Antibody Fv variants against 6-carboxy-5,6,7,8-tetrahydropterin synthase

The surface this Fv covered on 6-carboxy-5,6,7,8-tetrahydropterin synthase was made of helical segments, a glutamate-bearing loop between them, and the leucine at the end of the chain. It mixed aromatic and small nonpolar side chains with charged ones. All structures here were predicted, and every binding outcome came from scoring those models rather than from measurement.

Target sequence: MRARIIKDFRFEAAQTLPNLPGDHKCTKMHGHSFKVEIAVEGEVNPQIGWVYDHAEISRAMKPIMDRLDHSYLNEIEGLENPTIEYMAAWLWKKLAPQLPGLCEIVIHETPNARCVFRGEL

Starting Fv: VH: EVQLVQSGAEVKKPGSSVKVSCKASGGTFRLDGYSWVRQAPGQGLEWMGAIRPIFRTINYAQKFQGRVTITADESTSTAYMELSSLRSEDTAVYYCARADFLSHYFAYWGQGTLVTVSS VL: NFMLTQPHSVSESPGKTVTISCTRSSGSIRRKYVQWYQQRPGSAPTTVIYEDNQRPSGVPDRFSGSIDSSSNSASLTISGLKTEDEADYYCQSYDARGKVSVFGGGTKLTVL

This is the structural model for those sequences.
Amino acid sequence: MRARIIKDFRFEAAQTLPNLPGDHKCTKMHGHSFKVEIAVEGEVNPQIGWVYDHAEISRAMKPIMDRLDHSYLNEIEGLENPTIEYMAAWLWKKLAPQLPGLCEIVIHETPNARCVFRGEL
Amino acid sequence: EVQLVQSGAEVKKPGSSVKVSCKASGGTFRLDGYSWVRQAPGQGLEWMGAIRPIFRTINYAQKFQGRVTITADESTSTAYMELSSLRSEDTAVYYCARADFLSHYFAYWGQGTLVTVSS
Amino acid sequence: NFMLTQPHSVSESPGKTVTISCTRSSGSIRRKYVQWYQQRPGSAPTTVIYEDNQRPSGVPDRFSGSIDSSSNSASLTISGLKTEDEADYYCQSYDARGKVSVFGGGTKLTVL
């Protein structure tokens, strides 16, 4: 039996998107409430009954969320151009060594817009 | 696996130019950053500049601004550094160094290219 | 822009522990990544510590990195010192404002 578990996290941060045309509004500092979904998939352990300990997902994410929340994203090394696509790739690099079965990261910058990243560069 | 292979040693006269190549294998060339770092005899490491092809961004250390040109050819996975108006103090080993996508540490280094500037 | 200052040289006996400092001249070192590179004579540098305290695969756990915010410095610590550790060591950090990398001046480690 295979399943995918998804755990979501939220943080608020400011950003600038410096590589857009100079008249684009996102070239100036602005803020978002971000939602991040971390998906892990694999075989369900028949004795325990789960794919992966969801507390381990939270443990891996804790230091990352502490750094992101209430920050200016552009000051974080690797997020100098913090589109949700590059944020997802950045998160993947930090999580993949810790989370066997990591299969998907989803980042929402608004309720109606999201990036789905599956580790493919 | 990632490898960086640089062009061979060169002897140049003052006032000339040198162009050093750095061929990358393994990984994804256009996503990574390619820095050039030099080391004069008995001296420390000195960062000269970098290119990250996917962003088409090139940055130079202020000391070399106007004399150094860094380029990349994605079709051959090769980065280049050209230093003009050579002087005797430009005698050094020139390294290329590769930083992974979205990071600024140099995970991989080329073998180095000795450039000797002598009259 | 900032500078990274390292001692010119350090020495210590085999089996002992040595610490090499890297002091940032301006701006807080807190939340800025520091890397450490080893360079043996005649060789290209190799990474021994990245992102403050991370070891690349194949680097022995006797190499460790740390940050001290109160002194605005990073440290490379090598325990169980071996003669093969004799090398030059460089710290490095990225300057996001200038979009440049900055190396420390380097430290020659002698193992006596």
């Amino acid at each position: 039996m295979r399943a995918r578990i998804i755990k979501d996290f939220r943080f608020e941060a400011a950003q600038t998107l410096p590589n857009l045309p100079g008249d684009h509004k996102c070239t100036k500092m602005h803020g978002h409430s971000f939602k991040v979904e971390i998906a892990v998939e694999g075989e369900v352990n028949p004795q325990i009954g789960w794919v992966y300990d969801h507390a381990e997902i939270s443990r891996a994410m804790k230091p990352i969320m502490d750094r992101l929340d209430h920050s200016y994203l552009n000051e974080i090394e690797g997020l100098e151009n913090p589109t949700i696509e590059y944020m997802a790739a950045w998160l993947w690099k930090k999580l993949a060594p810790q989370l066997p079965g990591l299969c998907e990261i989803v980042i929402h910058e608004t309720p109606n817009a999201r990036c789905v990243f599956r580790g493919e560069l | 696996e990632v490898q960086l292979v640089q062009s061979g040693a060169e002897v140049k006269k003052p006032g000339s130019s040198v162009k050093v190549s750095c061929k990358a294998s393994g990984g994804t060339f256009r996503l990574d950053g390619y820095s050039w770092v030099r080391q004069a005899p008995g001296q420390g490491l000195e960062w000269m500049g970098a290119i990250r092809p996917i962003f088409r961004t090139i940055n130079y250390a202020q000391k070399f601004q106007g004399r150094v040109t860094i380029t990349a050819d994605e079709s051959t996975s090769t980065a280049y550094m050209e230093l003009s108006s050579l002087r005797s103090e430009d005698t050094a080993v020139y390294y290329c160094a590769r930083a992974d996508f979205l990071s600024h540490y140099f995970a991989y280094w080329g073998q180095g290219t000795l450039v000797t500037v002598s009259s | 822009n900032f500078m990274l200052t390292q001692p010119h040289s350090v020495s210590e006996s085999p089996g002992k522990t040595v610490t090499i400092s890297c002091t940032r001249s301006s701006g807080s070192i807190r939340r800025k990544y520091v890397q450490w590179y080893q360079q043996r004579p005649g060789s290209a540098p190799t990474t021994v510590i990245y992102e403050d305290n991370q070891r690349p695969s194949g680097v022995p756990d006797r190499f460790s990195g740390s940050i001290d915010s109160s002194s605005n410095s990073a440290s490379l610590t090598i325990s169980g010192l071996k003669t093969e550790d004799e090398a030059d060591y460089y710290c490095q950090s990225y300057d996001a404002r200038g979009k440049v990398s900055v190396f420390g001046g380097g430290t020659k480690l002698t193992v006596l």

Residues are numbered sequentially along each chain, not by an antibody scheme. In the starting model, heavy-chain F101 and L102 in CDR-H3 lay against a patch formed by target G78, Y86, A89, W90 and L121, and heavy-chain H104 hydrogen-bonded to target E80. The light chain met target R67, E77 and K94. Each mutant was made from, and compared with, the working design, meaning the best design up to that point.

1. Light-chain Y33W was predicted to weaken binding greatly. The CDR-L1 tyrosine had rested against target E77 and shared a backbone hydrogen bond with it, whereas the mutant could not be placed reliably on the target. The larger indole may have been too bulky beside that loop.

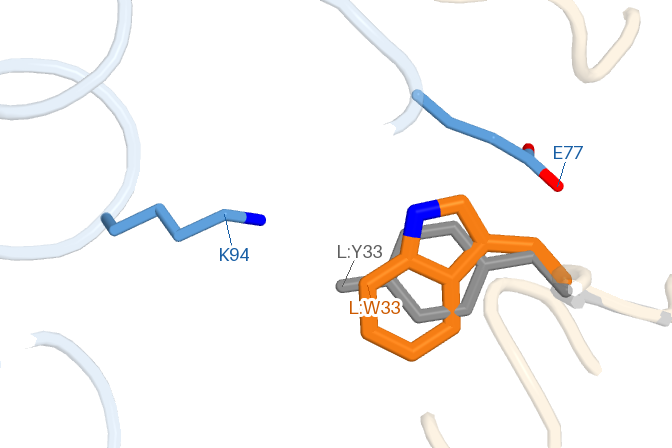
Light-chain Y33W laid onto the earlier pose, with the old side chain gray, the new one orange, and target E77 and K94 blue. Dashes in these pictures mark polar contacts in a single prediction; the text counts only contacts that most of the models share.

2. With light-chain Y33H, predicted binding was sharply reduced. Again there was no trustworthy pose in which to follow the contacts with target E77. Since a larger and a smaller ring both fared badly, the position probably depended on tyrosine's particular length and hydroxyl.

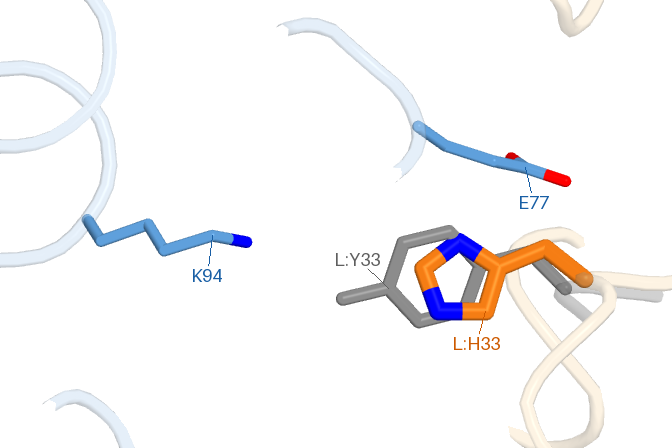
Light-chain Y33H with target E77 and K94.

3. Heavy-chain F101L was far inferior by the score. The phenylalanine had touched both target Y86 and L121 and made a backbone hydrogen bond to target K93, but the mutant's placement was uncertain. Leucine kept the hydrophobic character, so the ring's reach and flat face may have been what mattered.

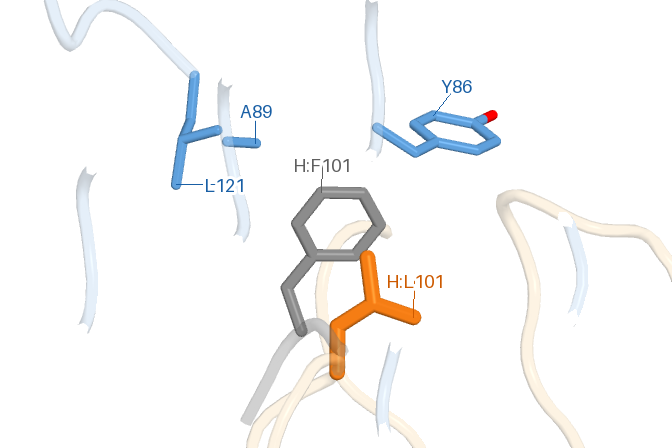
Heavy-chain F101L laid onto the earlier pose, with target Y86, A89 and L121.

4. Heavy-chain L31F/L102Q was predicted to bind much more weakly. Heavy-chain L31 had leaned on target L121, and L102 had nestled among target G78, Y86, A89 and W90. No dependable pose emerged for the mutant. A polar amide in that largely nonpolar site was a plausible cause, although the two edits were not separated.

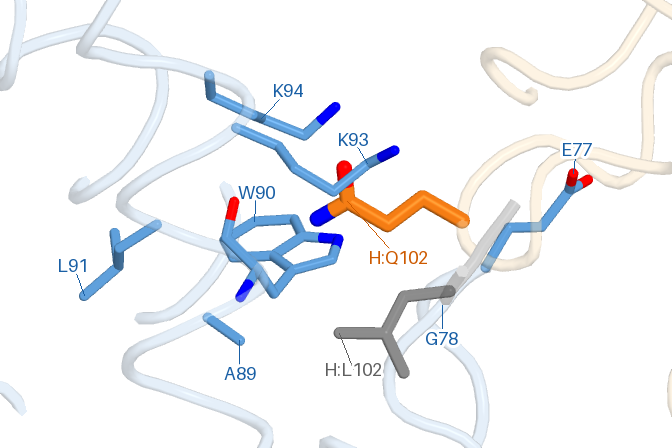
Heavy-chain L102Q laid onto the earlier pose, with target E77, G78, A89, W90, L91, K93 and K94.

5. Heavy-chain D100N was expected to hurt binding badly. The aspartate had only grazed target K93, yet with asparagine the Fv had no well-defined position on the target. The two side chains are almost the same size, which suggested that the negative charge near the lysine mattered even without close contact.

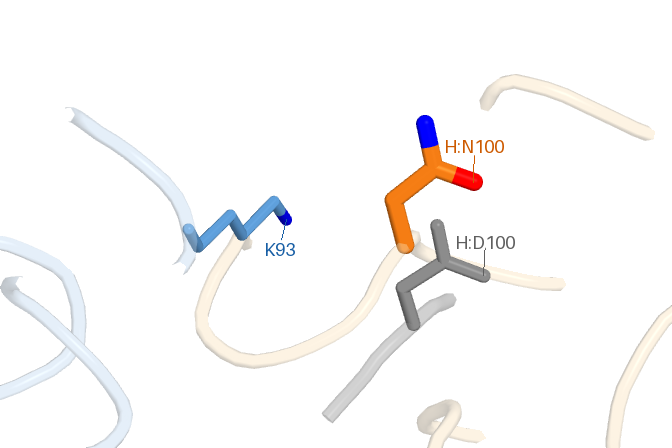
Heavy-chain D100N with target K93.

6. Heavy-chain F101I greatly reduced predicted binding. The ring that had spanned target Y86 and L121 was gone, and the modelled complex was unreliable. Isoleucine branches close to the backbone and apparently replaced that ring no better than leucine had.

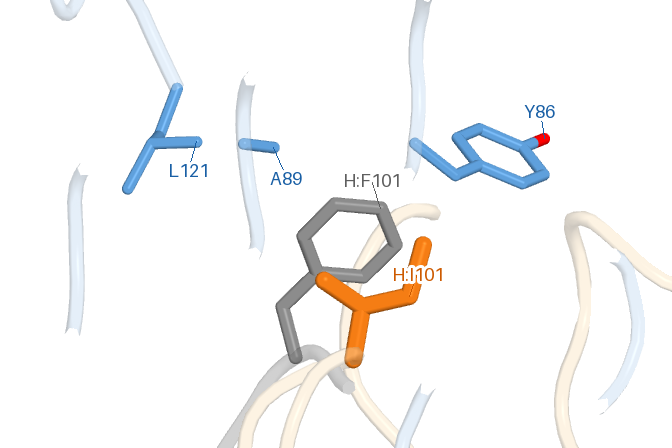
Heavy-chain F101I with target Y86, A89 and L121.

7. Heavy-chain S103F was predicted to weaken binding severely. The serine had made no consistent contact with the target and the mutant gave no credible pose, so contacts did not explain the result. A large ring may have crowded the interface or distorted CDR-H3. The starting Fv remained the working design.

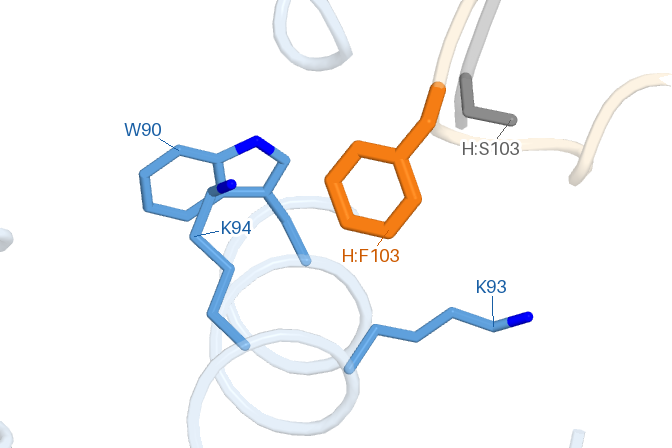
Heavy-chain S103F with target W90, K93 and K94.

8. Heavy-chain D100E improved predicted binding and was carried forward. Where aspartate had scarcely reached target K93, glutamate formed a salt bridge with it. The extra methylene presumably brought the same charge within pairing distance. Taken with D100N, this pointed to a need for both charge and length.

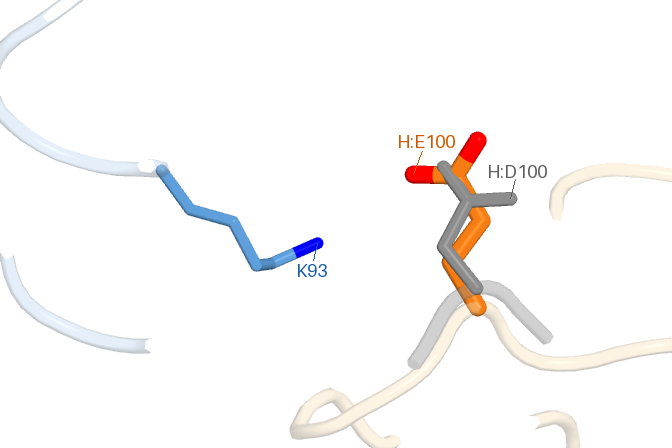
Heavy-chain D100E with target K93.

9. Heavy-chain I54L together with light-chain A96V was predicted to bind more tightly, and both edits entered the working design. Heavy-chain position 54 only brushed target Y86 before and after. In CDR-L3, the alanine had lacked a stable contact, while valine rested against target E75. That added packing was the more visible explanation, but neither edit was tested alone.

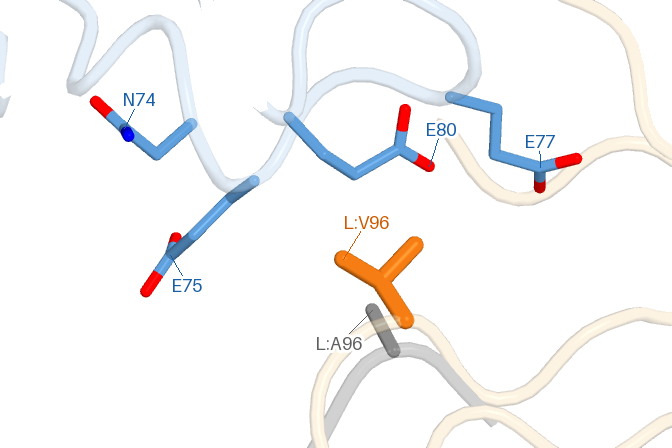
Light-chain A96V with target N74, E75, E77 and E80.

10. Heavy-chain A99S/F101L was far inferior to the working design by the score. Neither residue at heavy-chain position 99 engaged the target steadily. The leucine kept the backbone hydrogen bond to target K93 but lost the packing against target Y86 and L121. Elsewhere, heavy-chain H104 stopped packing against target E80, and light-chain Y94 gained contact with target E77. Given the third mutant, F101L was probably enough to explain the drop.

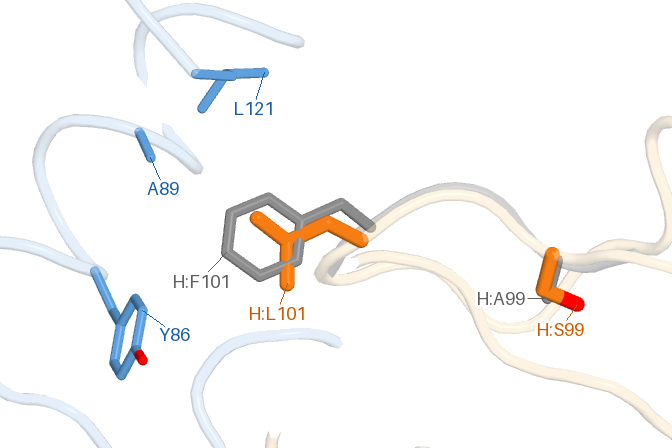
Heavy-chain A99S/F101L with target Y86, A89 and L121.

11. Heavy-chain F101I, now made on the updated working design, was predicted to bind much more weakly. The backbone hydrogen bond to target K93 survived, but the contacts with target Y86 and L121 did not. A main-chain bond can tolerate a change of side chain, so the loss most likely reflected the missing aromatic packing.

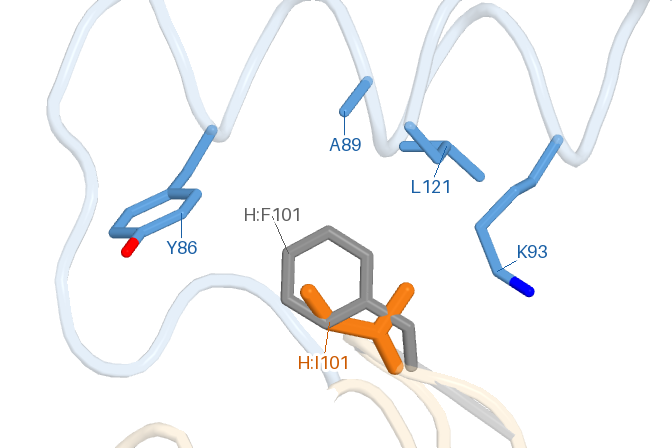
Heavy-chain F101I with target Y86, A89, K93 and L121.

12. Heavy-chain L54H/R56G was predicted to strengthen binding, and this mutant became the working design. Histidine turned a glancing contact with target Y86 into a hydrogen bond, a sensible match for a tyrosine, which has a polar hydroxyl as well as a ring. Light-chain Y94 also gained packing against target E77. Heavy-chain position 56 had no lasting target contact as either residue, but glycine could have helped by altering the shape or charge of CDR-H2, so the credit belonged to the pair.

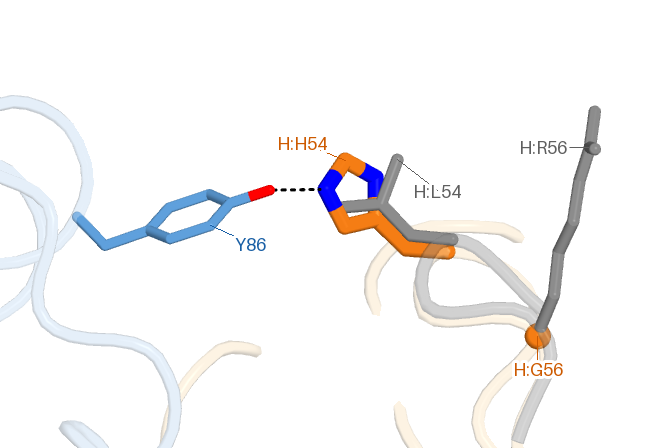
Heavy-chain L54H/R56G with target Y86.

13. Heavy-chain H54E left predicted binding essentially unchanged, and the histidine stayed. Glutamate also hydrogen-bonded to target Y86 and added packing against it. Heavy-chain F55 gained a backbone hydrogen bond to target N19 and contact with target N81, while light-chain Y94 lost its contact with target E77. The tie suggested that hydrogen bonding mattered more here than a particular charge.

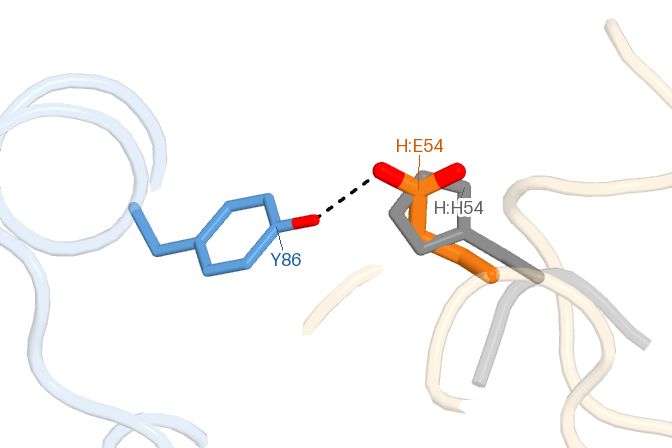
Heavy-chain H54E with target Y86.

14. Heavy-chain L102I with light-chain R31K was expected to hurt binding substantially, and neither edit was kept. Isoleucine still touched target G78 and W90 but lost target Y86 and A89. The light-chain arginine had lain against target R67 despite their like charges, whereas lysine made a backbone hydrogen bond to it. Heavy-chain F101 gained contact with target A89, and light-chain Y33 gained packing and a hydrogen bond with target R67. Poorer filling of the nonpolar site was a likely cause, though the paired edits left that unproven.

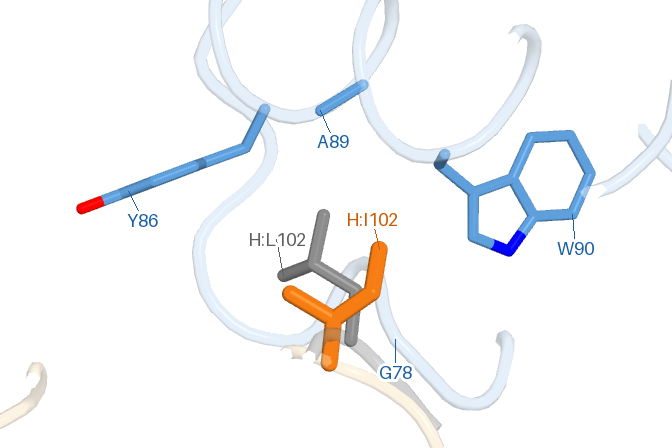
Heavy-chain L102I with target G78, Y86, A89 and W90.

The best design overall was the twelfth mutant, which differed from the start by heavy-chain I54H/R56G/D100E and light-chain A96V. It was far superior to the starting Fv by the score, and its interface was modelled with confidence.

Final Fv: VH: EVQLVQSGAEVKKPGSSVKVSCKASGGTFRLDGYSWVRQAPGQGLEWMGAIRPHFGTINYAQKFQGRVTITADESTSTAYMELSSLRSEDTAVYYCARAEFLSHYFAYWGQGTLVTVSS VL: NFMLTQPHSVSESPGKTVTISCTRSSGSIRRKYVQWYQQRPGSAPTTVIYEDNQRPSGVPDRFSGSIDSSSNSASLTISGLKTEDEADYYCQSYDVRGKVSVFGGGTKLTVL

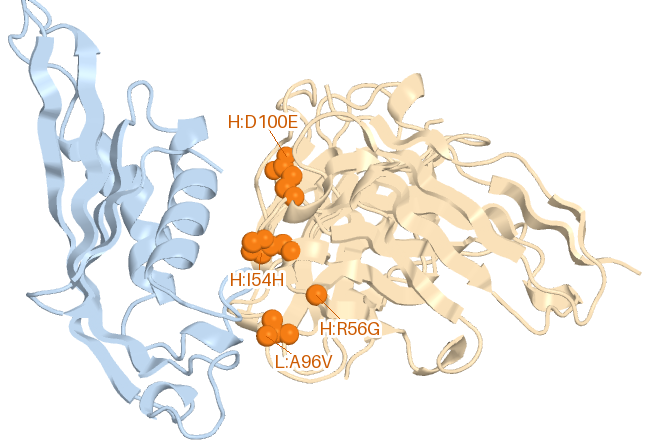
The final complex, with the target pale blue, the Fv pale orange, and the side chains that differ from the start as orange spheres.

On this target, the predictions favored a closely fitted hydrophobic core from CDR-H3: phenylalanine at heavy-chain 101 across target Y86 and L121, and leucine at heavy-chain 102 against target G78, Y86, A89 and W90. Heavy-chain L31 and F55 flanked that core. Around it, they favored an acid long enough to reach target K93 at heavy-chain 100, and tyrosine at light-chain 33, which met target E77 and K94 in the final model. Heavy-chain H104 and light-chain E51 paired with target E80 and K94, respectively, but were never varied. A hydrogen-bonding partner for target Y86 at heavy-chain 54, glycine at heavy-chain 56 and valine at light-chain 96 were also favored, though each arrived in a paired edit.

The predictions argued against aliphatic replacements at heavy-chain 101, loss of the charge at heavy-chain 100, a bulky ring at heavy-chain 103, and tryptophan or histidine at light-chain 33. With less certainty, they also disfavored polar or beta-branched residues at heavy-chain 102.